User: What chemical problem does an antibody face on this FeoA family protein from Desulfovibrionaceae?

The target sequence: MCSLCSHKPLSDFPSGSTVTIERFCDCAGGQCRCRLCALGLTPGTRVIVDSAGPGGCRIRVRGADLVIGQGMAEKVLASPVQN

The starting antibody Fv: VH: QVQLVQSGAEVQKPGASVKVSCKASGYNVTNLVFNWVRQATGQGLEWMGWMNYEEGETGYAQKFQGRVTLTRNTSISTAYMELTSLRSEDTAVYYCATYNLGSKVAGAGFDYWGQGTLVTVSS VL: DIQLTQSPSSLSASVGDSVTITCRASQGISNYLAWYQQRPGKVPEVLIYAASNRASGVPSRFSGSGSGTDFTLTISSLQPEDVATYYCQKNIGSSATFGQGTRLEIK

Structure prediction before any mutation:
């Protein structure tokens, strides 16, 4: 496994970053994935990380603002959008 | 324009527990993350843990895991820090401090601090 | 746990000087670093968010820079009211850790 290619939790990106949701980590069972899908946080989705820190993040997805708690934010792995 | 008012100074014996309150006013508390930070006399700042007010989720510094419990009472906009099994080295000023998850400009820096609560542990 | 080491531990400088305080993280923390000022007898106050963004009301003589592991707070044109202890803080992930502090005195 290439550590340099590892995706990282949503909360690890700089404020102002645009990222693509890649996968979910440690989501036991399907209930966690269902909640993330209902929030629009599916693989391939672009989000902007407005702010992040202990306790959760504020993100923008599809033009809407969303605050997500720490438990959910840790499970969403993303990669930066390069350009 | 958040104001955080903490409960008064406490004197406790070793082995006892203390519970410090932090009441938020003048602000929508829904998206606040309450952090607790202590400072012994002449020493630096030591982070203890966080609690996100809306969900009641918590995270603790490893040093305090098992001894600290962070809670809140949503009907009175108040956060609490309870520290158990007190020792003399727990003598310090305890601060609550907050940042707002909904704020674009905060970047998780603690915008507002309570006035501090001195907890003295002596036999 | 990620450790933060500030340098120097203390310094003394004259009004009008420029001073630089550094903060080194034991692991990369992107730009999730804040700087705080604690004047004697006062509660801490945030100066800088996200490595380089001044908080509201903070004079422009305070500036922050850095990313990854190495961060700097610069105070240009030092003023008498800048006597304080300065702390860096990482706030990435699920924890927030402070550096040990840098005490600044005006001679």
């Amino acid at each position: 496994m290439c550590s340099l290619c590892s995706h990282k939790p949503l909360s690890d990106f700089p404020s102002g970053s645009t990222v693509t949701i890649e996968r979910f980590c440690d989501c036991a069972g399907g209930q966690c994935r269902c909640r993330l899908c209902a929030l629009g946080l599916t693989p391939g989705t672009r989000v902007i990380v407005d702010s992040a820190g202990p306790g959760g993040c504020r993100i923008r997805v599809r033009g809407a603002d969303l605050v997500i708690g720490q438990g959910m934010a840790e499970k969403v792995l993303a990669s930066p959008v390069q350009n | 324009q958040v104001q955080l008012v903490q409960s008064g100074a406490e004197v406790q014996k070793p082995g006892a527990s203390v519970k410090v309150s932090c009441k938020a006013s003048g602000y929508n508390v829904t998206n606040l993350v309450f952090n607790w930070v202590r400072q012994a006399t002449g020493q630096g700042l030591e982070w203890m843990g966080w609690m996100n007010y809306e969900e009641g989720e918590t995270g603790y510094a490893q040093k305090f895991q098992g001894r600290v419990t962070l809670t809140r009472n949503t009907s009175i906009s108040t956060a609490y820090m309870e520290l158990t099994s007190l020792r003399s080295e727990d003598t310090a000023v305890y601060y609550c401090a907050t940042y707002n998850l909904g704020s674009k400009v905060a970047g998780a820096g603690f915008d507002y601090w309570g006035q501090g609560t001195l907890v003295t542990v002596s036999s | 746990d990620i450790q933060l080491t500030q340098s120097p531990s203390s310094l003394s400088a004259s009004v009008g000087d420029s001073v630089t305080i550094t903060c080194r993280a034991s692991q990369g923390i992107s730009n999730y670093l804040a700087w705080y000022q604690q004047r004697p007898g006062k509660v801490p106050e945030v100066l800088i968010y996200a490595a380089s963004n001044r908080a509201s009301g903070v004079p422009s003589r305070f500036s922050g820079s850095g990313s990854g592991t190495d961060f700097t707070l610069t105070i240009s044109s030092l003023q008498p009211e800048d006597v304080a202890t300065y702390y860096c803080q990482k706030n990435i992930g699920s924890s927030a850790t402070f550096g040990q502090g840098t005490r600044l005195e005006i001679k």

Reply: The site is rich in glycine, serine and proline, so much of it offers backbone and shallow surfaces, with few large side chains to grip. A binder must fit these surfaces while satisfying the polar groups it covers. All structures and outcomes here are computed predictions, not laboratory measurements. Numbering is sequential along each chain, and antibody residues are marked heavy or light.

User: What happens in the first round, with heavy Glu57→Arg and light Ser30→Arg?

Reply: Predicted affinity is far lower, so the starting design stays. Heavy Glu57, in CDR-H2, hydrogen-bonds to the backbone of target Gln70 and Gly71, while light Ser30, in CDR-L1, rests against target Pro14. The variant cannot be placed reliably. Arginine probably cannot replace glutamate as a hydrogen-bond acceptor, but either edit could be responsible.

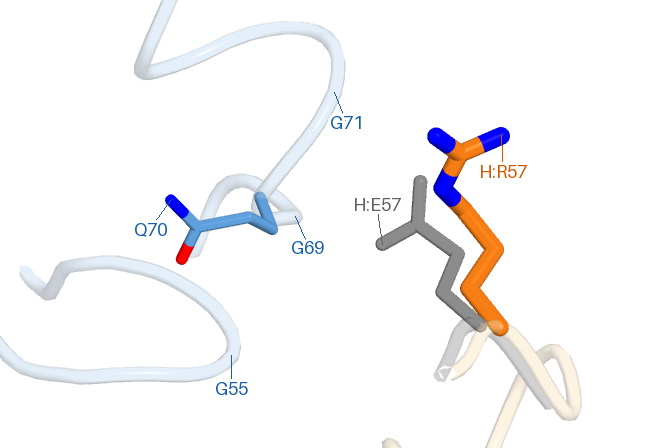
Heavy Glu57→Arg is overlaid on the earlier pose near target Gln70 and Gly71, with the old side chain gray, the new one orange and target residues blue. In every panel, a dashed line is a polar contact in that particular model; the description keeps to bonds found in a majority of the models.

User: How about heavy Gly102→Gln with light Asn31→Gly?

Reply: Predicted affinity is about the same, and neither edit is kept. In CDR-H3, glutamine lies against target Val67, where glycine only grazes Val67 and Arg58. Light position 31 loses its faint touch on target Ser15, and light Ser30 gains a hydrogen bond to the target's Asp12 backbone.

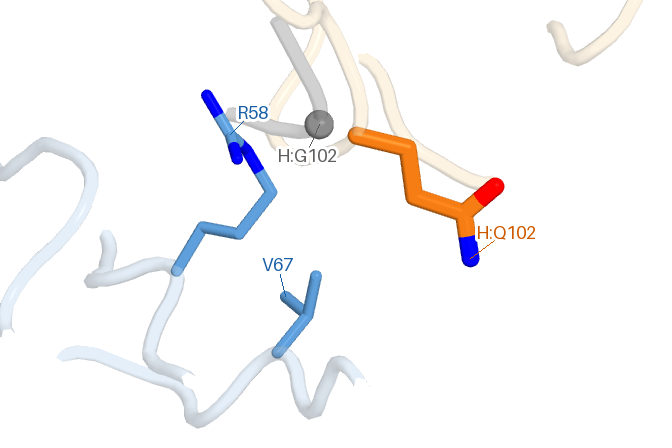
Heavy Gly102→Gln is shown beside target Arg58 and Val67.

User: And heavy Leu101→Gln with heavy Lys104→Thr?

Reply: This CDR-H3 pair is expected to hurt greatly and is dropped. The leucine covers target Gly55, Gly56 and Val67, while the lysine just reaches target Arg58. No dependable pose emerges for the variant. Losing nonpolar packing is a plausible cause, though the edits are not separated.

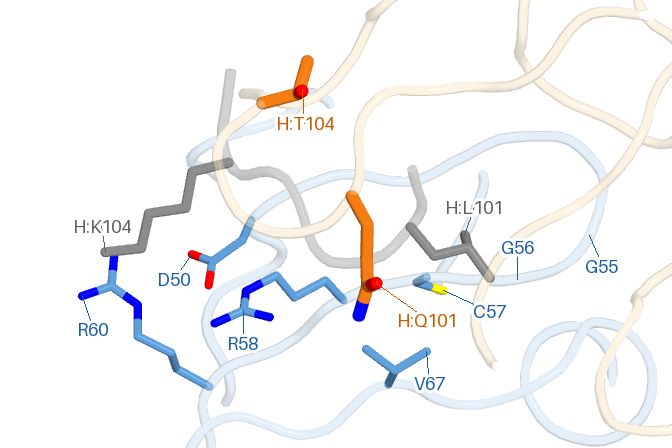
Heavy Leu101→Gln and Lys104→Thr are overlaid on the earlier pose near target Gly55, Gly56, Arg58 and Val67.

User: What does light Gly93→Val do?

Reply: It is expected neither to help nor to hurt, so glycine stays. This CDR-L3 position goes from skimming target Ser11, Gly53 and Pro54 to leaning on Ser11. There appears to be room for a side chain, but little reward for this one.

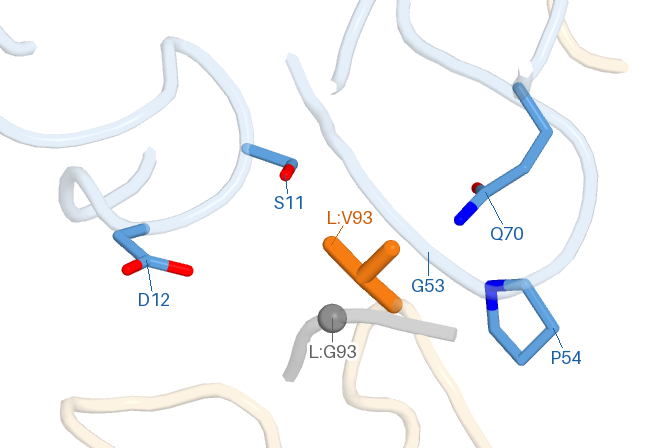
Light Gly93→Val is shown with target Ser11, Gly53 and Pro54.

User: What about light Tyr32→Phe?

Reply: Predicted binding is essentially unchanged, and the edit is left out. This CDR-L1 tyrosine hydrogen-bonds to the backbone of target Phe13 and sits against Phe13, Pro14 and Ala52. Phenylalanine loses the bond, keeps the packing and adds target Asp12. The hydroxyl seems to bring little net benefit.

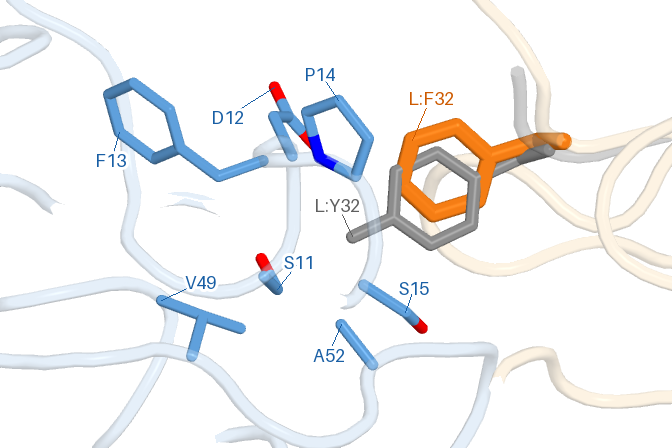
Light Tyr32→Phe is shown among target Asp12, Phe13, Pro14 and Ala52.

User: And light Tyr32→His?

Reply: It is predicted to strengthen binding, and this becomes the best design so far. Like tyrosine, histidine bonds to the target's Phe13 backbone and contacts Pro14 and Ala52, but it trades packing against Phe13 for a bond to the Ala52 backbone. Its compact ring, with nitrogens that can donate or accept hydrogen bonds, may suit this exposed backbone. Elsewhere, the heavy Lys104 backbone gains a bond to target Arg58, and light Asn31 to the target's Ser15 backbone.

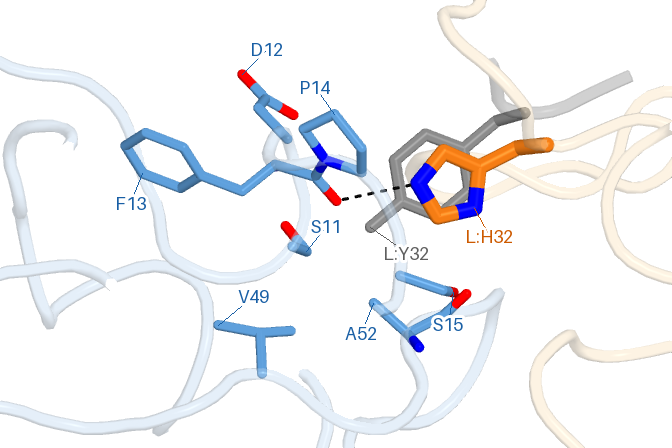
Light Tyr32→His is shown among target Phe13, Pro14, Ser15 and Ala52.

User: On that design, how does heavy Leu101→Asn fare?

Reply: It is predicted to weaken binding sharply, so leucine remains. Here leucine fits against target Gly56, Cys57 and Val67, and its backbone bonds to target Arg58. Asparagine retains only the Val67 contact, and the heavy Lys104 backbone bond to Arg58 also disappears. This lone edit suggests that a sizeable nonpolar side chain seats the loop, consistent with the earlier glutamine round.

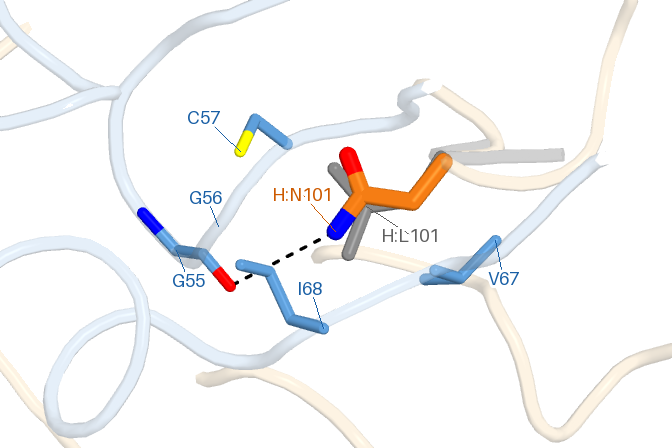
Heavy Leu101→Asn is shown against target Gly56, Cys57 and Val67.

User: What comes of light Ile92→Phe?

Reply: Predicted affinity holds level, and isoleucine stays. Either side chain at this CDR-L3 position rests on target Asp12, whose charged surface probably has little to offer a larger hydrophobic group.

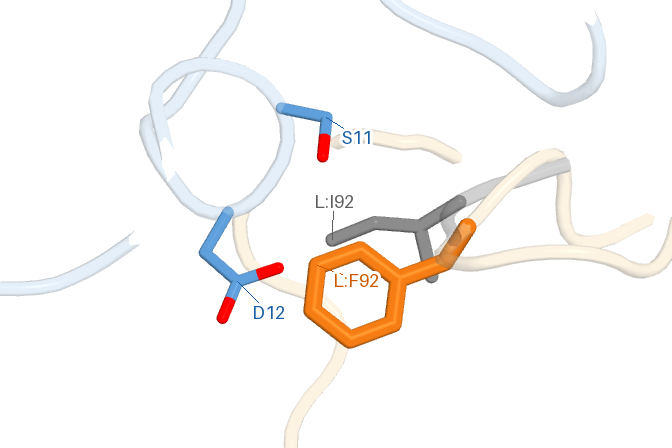
Light Ile92→Phe is shown beside target Ser11 and Asp12.

User: And heavy Gly102→Ser?

Reply: That edit is expected to hurt and is set aside. Both residues only brush target Arg58 and Val67, although heavy Asn52 loses its packing against target Gly55. The local contacts do not explain the result. Simple crowding is doubtful, since the larger glutamine is tolerated in an earlier paired round.

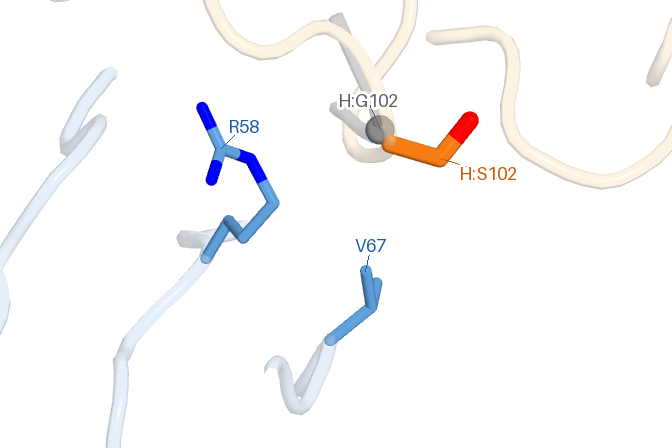
Heavy Gly102→Ser is shown near target Arg58 and Val67.

User: What about heavy Ala106→Ile with light Gly93→Ser?

Reply: Predicted affinity is higher, and both edits join the best design so far. In CDR-H3, isoleucine settles against target Ser15 and Asp50, which alanine scarcely reaches. Light position 93 shifts its glancing contact from target Gly53, Pro54 and Gln70 to Asp12. Heavy Tyr99 exchanges its bond to the target's Pro54 backbone for bonds to Ser51 and the backbone of Gly53 and Gly56, while light His32 stops packing against target Ala52. Filling a gap and reseating the loop may explain the gain, but neither edit can take sole credit.

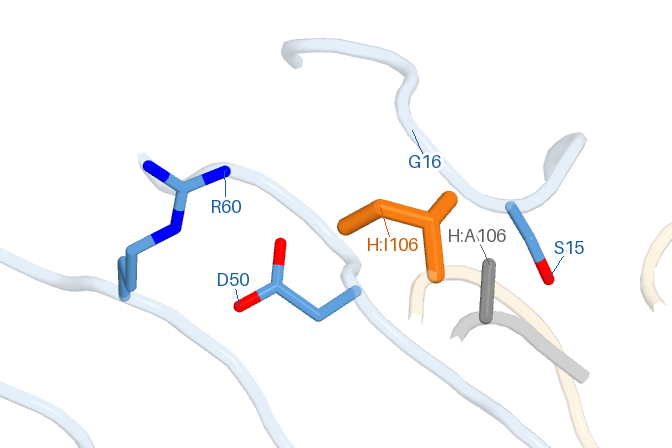
Heavy Ala106→Ile is shown with target Ser15, Gly16, Asp50 and Arg60.

User: How do heavy Asn52→Asp and heavy Tyr99→Gly do?

Reply: Together they are predicted to impair binding severely, and neither is kept. The CDR-H2 asparagine touches target Gly55 and bonds to its backbone. The CDR-H3 tyrosine makes the bonds just described and lies over target Gly53 and Pro54. The variant has no trustworthy pose. Glycine removes the ring and hydroxyl, and aspartate replaces a hydrogen-bond donor with a negative charge, so either could be costly.

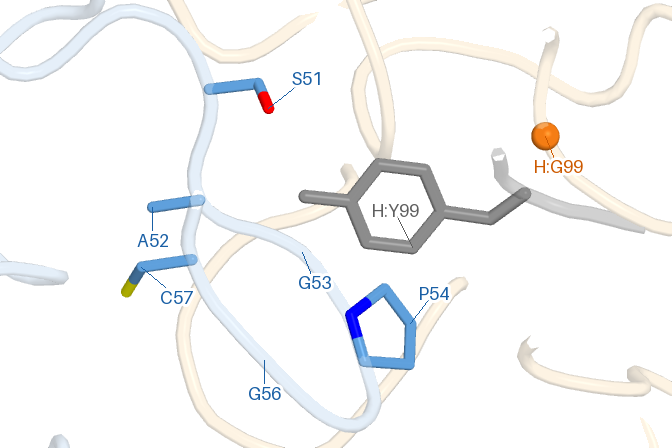
Heavy Tyr99→Gly is overlaid on the earlier pose near target Ser51, Gly53, Pro54 and Gly56.

User: What does light Ile92→His do?

Reply: It leaves predicted affinity much as it is and is not carried forward. Isoleucine now only grazes target Ser11, and histidine grazes Ser11 and Asp12. As with phenylalanine, the position seems too peripheral to matter much.

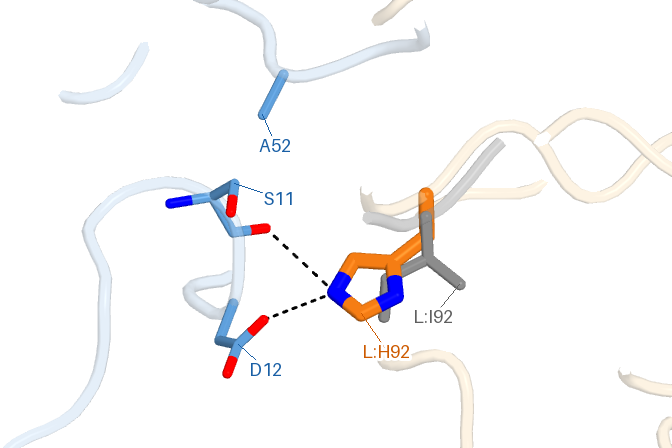
Light Ile92→His is shown near target Ser11, Asp12 and Ala52.

User: And heavy Val33→Thr?

Reply: Predicted affinity is much lower, so valine stays. This CDR-H1 valine sits against target Gly55. Threonine keeps that contact and adds a bond to the target's Pro54 backbone. However, heavy Tyr99 loses its bonds to target Gly53 and Gly56, and heavy Leu101 swaps contact with target Cys57 for Gly55. The new hydroxyl may disturb a more valuable network next door.

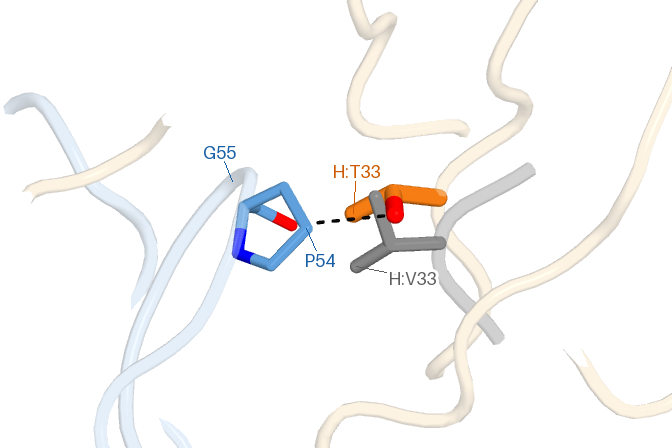
Heavy Val33→Thr is shown beside target Pro54 and Gly55.

User: What about light Ser30→His?

Reply: It is predicted to improve binding and enters the best design so far. Serine makes only slight contact with target Phe13 and Pro14 at this stage. Histidine rests against Pro14 and hydrogen-bonds to the target's Asp12 backbone. Its longer reach and flat polar ring probably let it do both jobs at once.

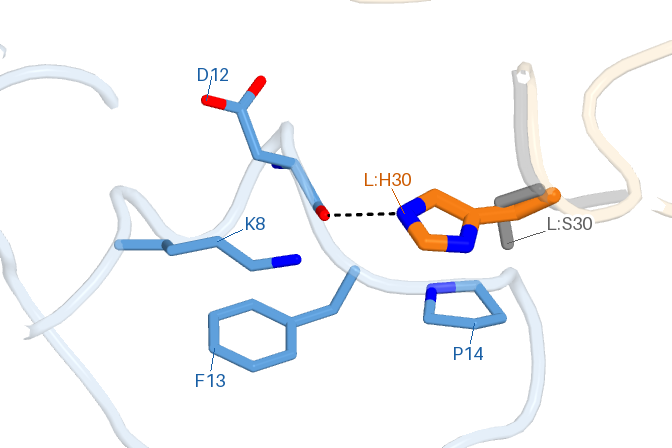
Light Ser30→His is shown with target Asp12, Phe13 and Pro14.

User: With that histidine present, how does heavy Val33→Thr fare?

Reply: It is again expected to hurt, and valine is retained. Packing moves from target Gly55 to Pro54, whose backbone threonine bonds to. Heavy Asn31 gains contact with target Val67, heavy Ile106 with target Gly16, and light His30 adds a bond to target Asp12. Yet heavy Tyr99 loses its bonds to target Ser51 and Gly56, and heavy Leu101 leaves target Cys57. Both threonine rounds unsettle the same neighbours, which likely outweighs the additions.

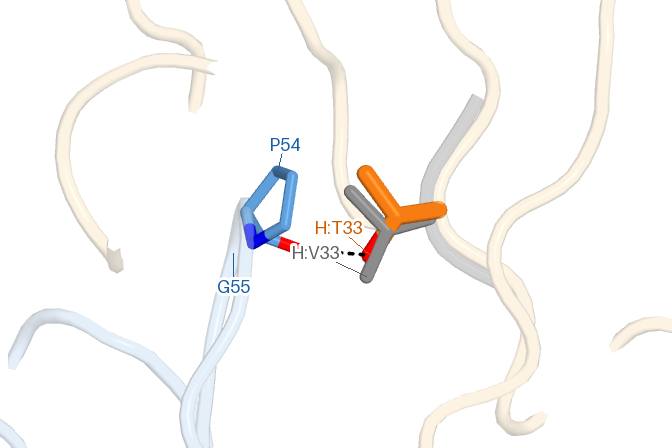
Heavy Val33→Thr is shown next to target Pro54 and Gly55.

User: Which design is best overall?

Reply: It carries heavy Ala106→Ile and light Ser30→His, Tyr32→His and Gly93→Ser. Its predicted affinity is far higher than the starting design's, with moderate confidence in the modelled interface.

Its sequence: VH: QVQLVQSGAEVQKPGASVKVSCKASGYNVTNLVFNWVRQATGQGLEWMGWMNYEEGETGYAQKFQGRVTLTRNTSISTAYMELTSLRSEDTAVYYCATYNLGSKVIGAGFDYWGQGTLVTVSS VL: DIQLTQSPSSLSASVGDSVTITCRASQGIHNHLAWYQQRPGKVPEVLIYAASNRASGVPSRFSGSGSGTDFTLTISSLQPEDVATYYCQKNISSSATFGQGTRLEIK

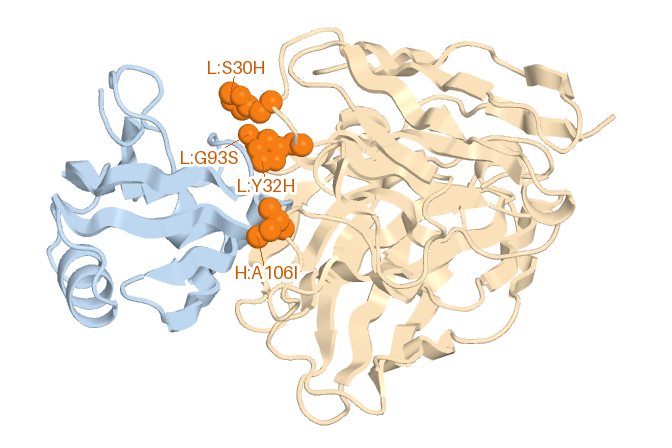
The whole final complex shows the target in pale blue and the binder in pale orange, with side chains that differ from the start as orange spheres.

User: So what does this target want from a binder?

Reply: The predictions favor close packing combined with hydrogen bonds to exposed backbone. Around target Gly53 to Cys57, that means aromatic heavy Trp50 and Tyr99, nonpolar heavy Val33 and Leu101, and the amide of heavy Asn52, with heavy Glu57 bonding to the backbone of target Gln70 and Gly71. Of these, only Val33 and Leu101 are edited alone, and Trp50 is untested. CDR-H3 also offers its backbone to target Asp50, Ser51 and Arg58, and heavy Lys104 forms a salt bridge with target Asp65.

Along target Asp12 to Pro14, the predictions favor histidine at light positions 30 and 32. Heavy Ile106, against target Ser15 and Asp50, is favored together with light Ser93, while rings at light position 92 bring no advantage. The predictions argue against polar replacements at heavy positions 33 and 101, serine at heavy 102, and the paired edits that remove heavy Glu57 or heavy Asn52 and Tyr99. A new hydrogen bond appears worthwhile only when the surrounding network survives.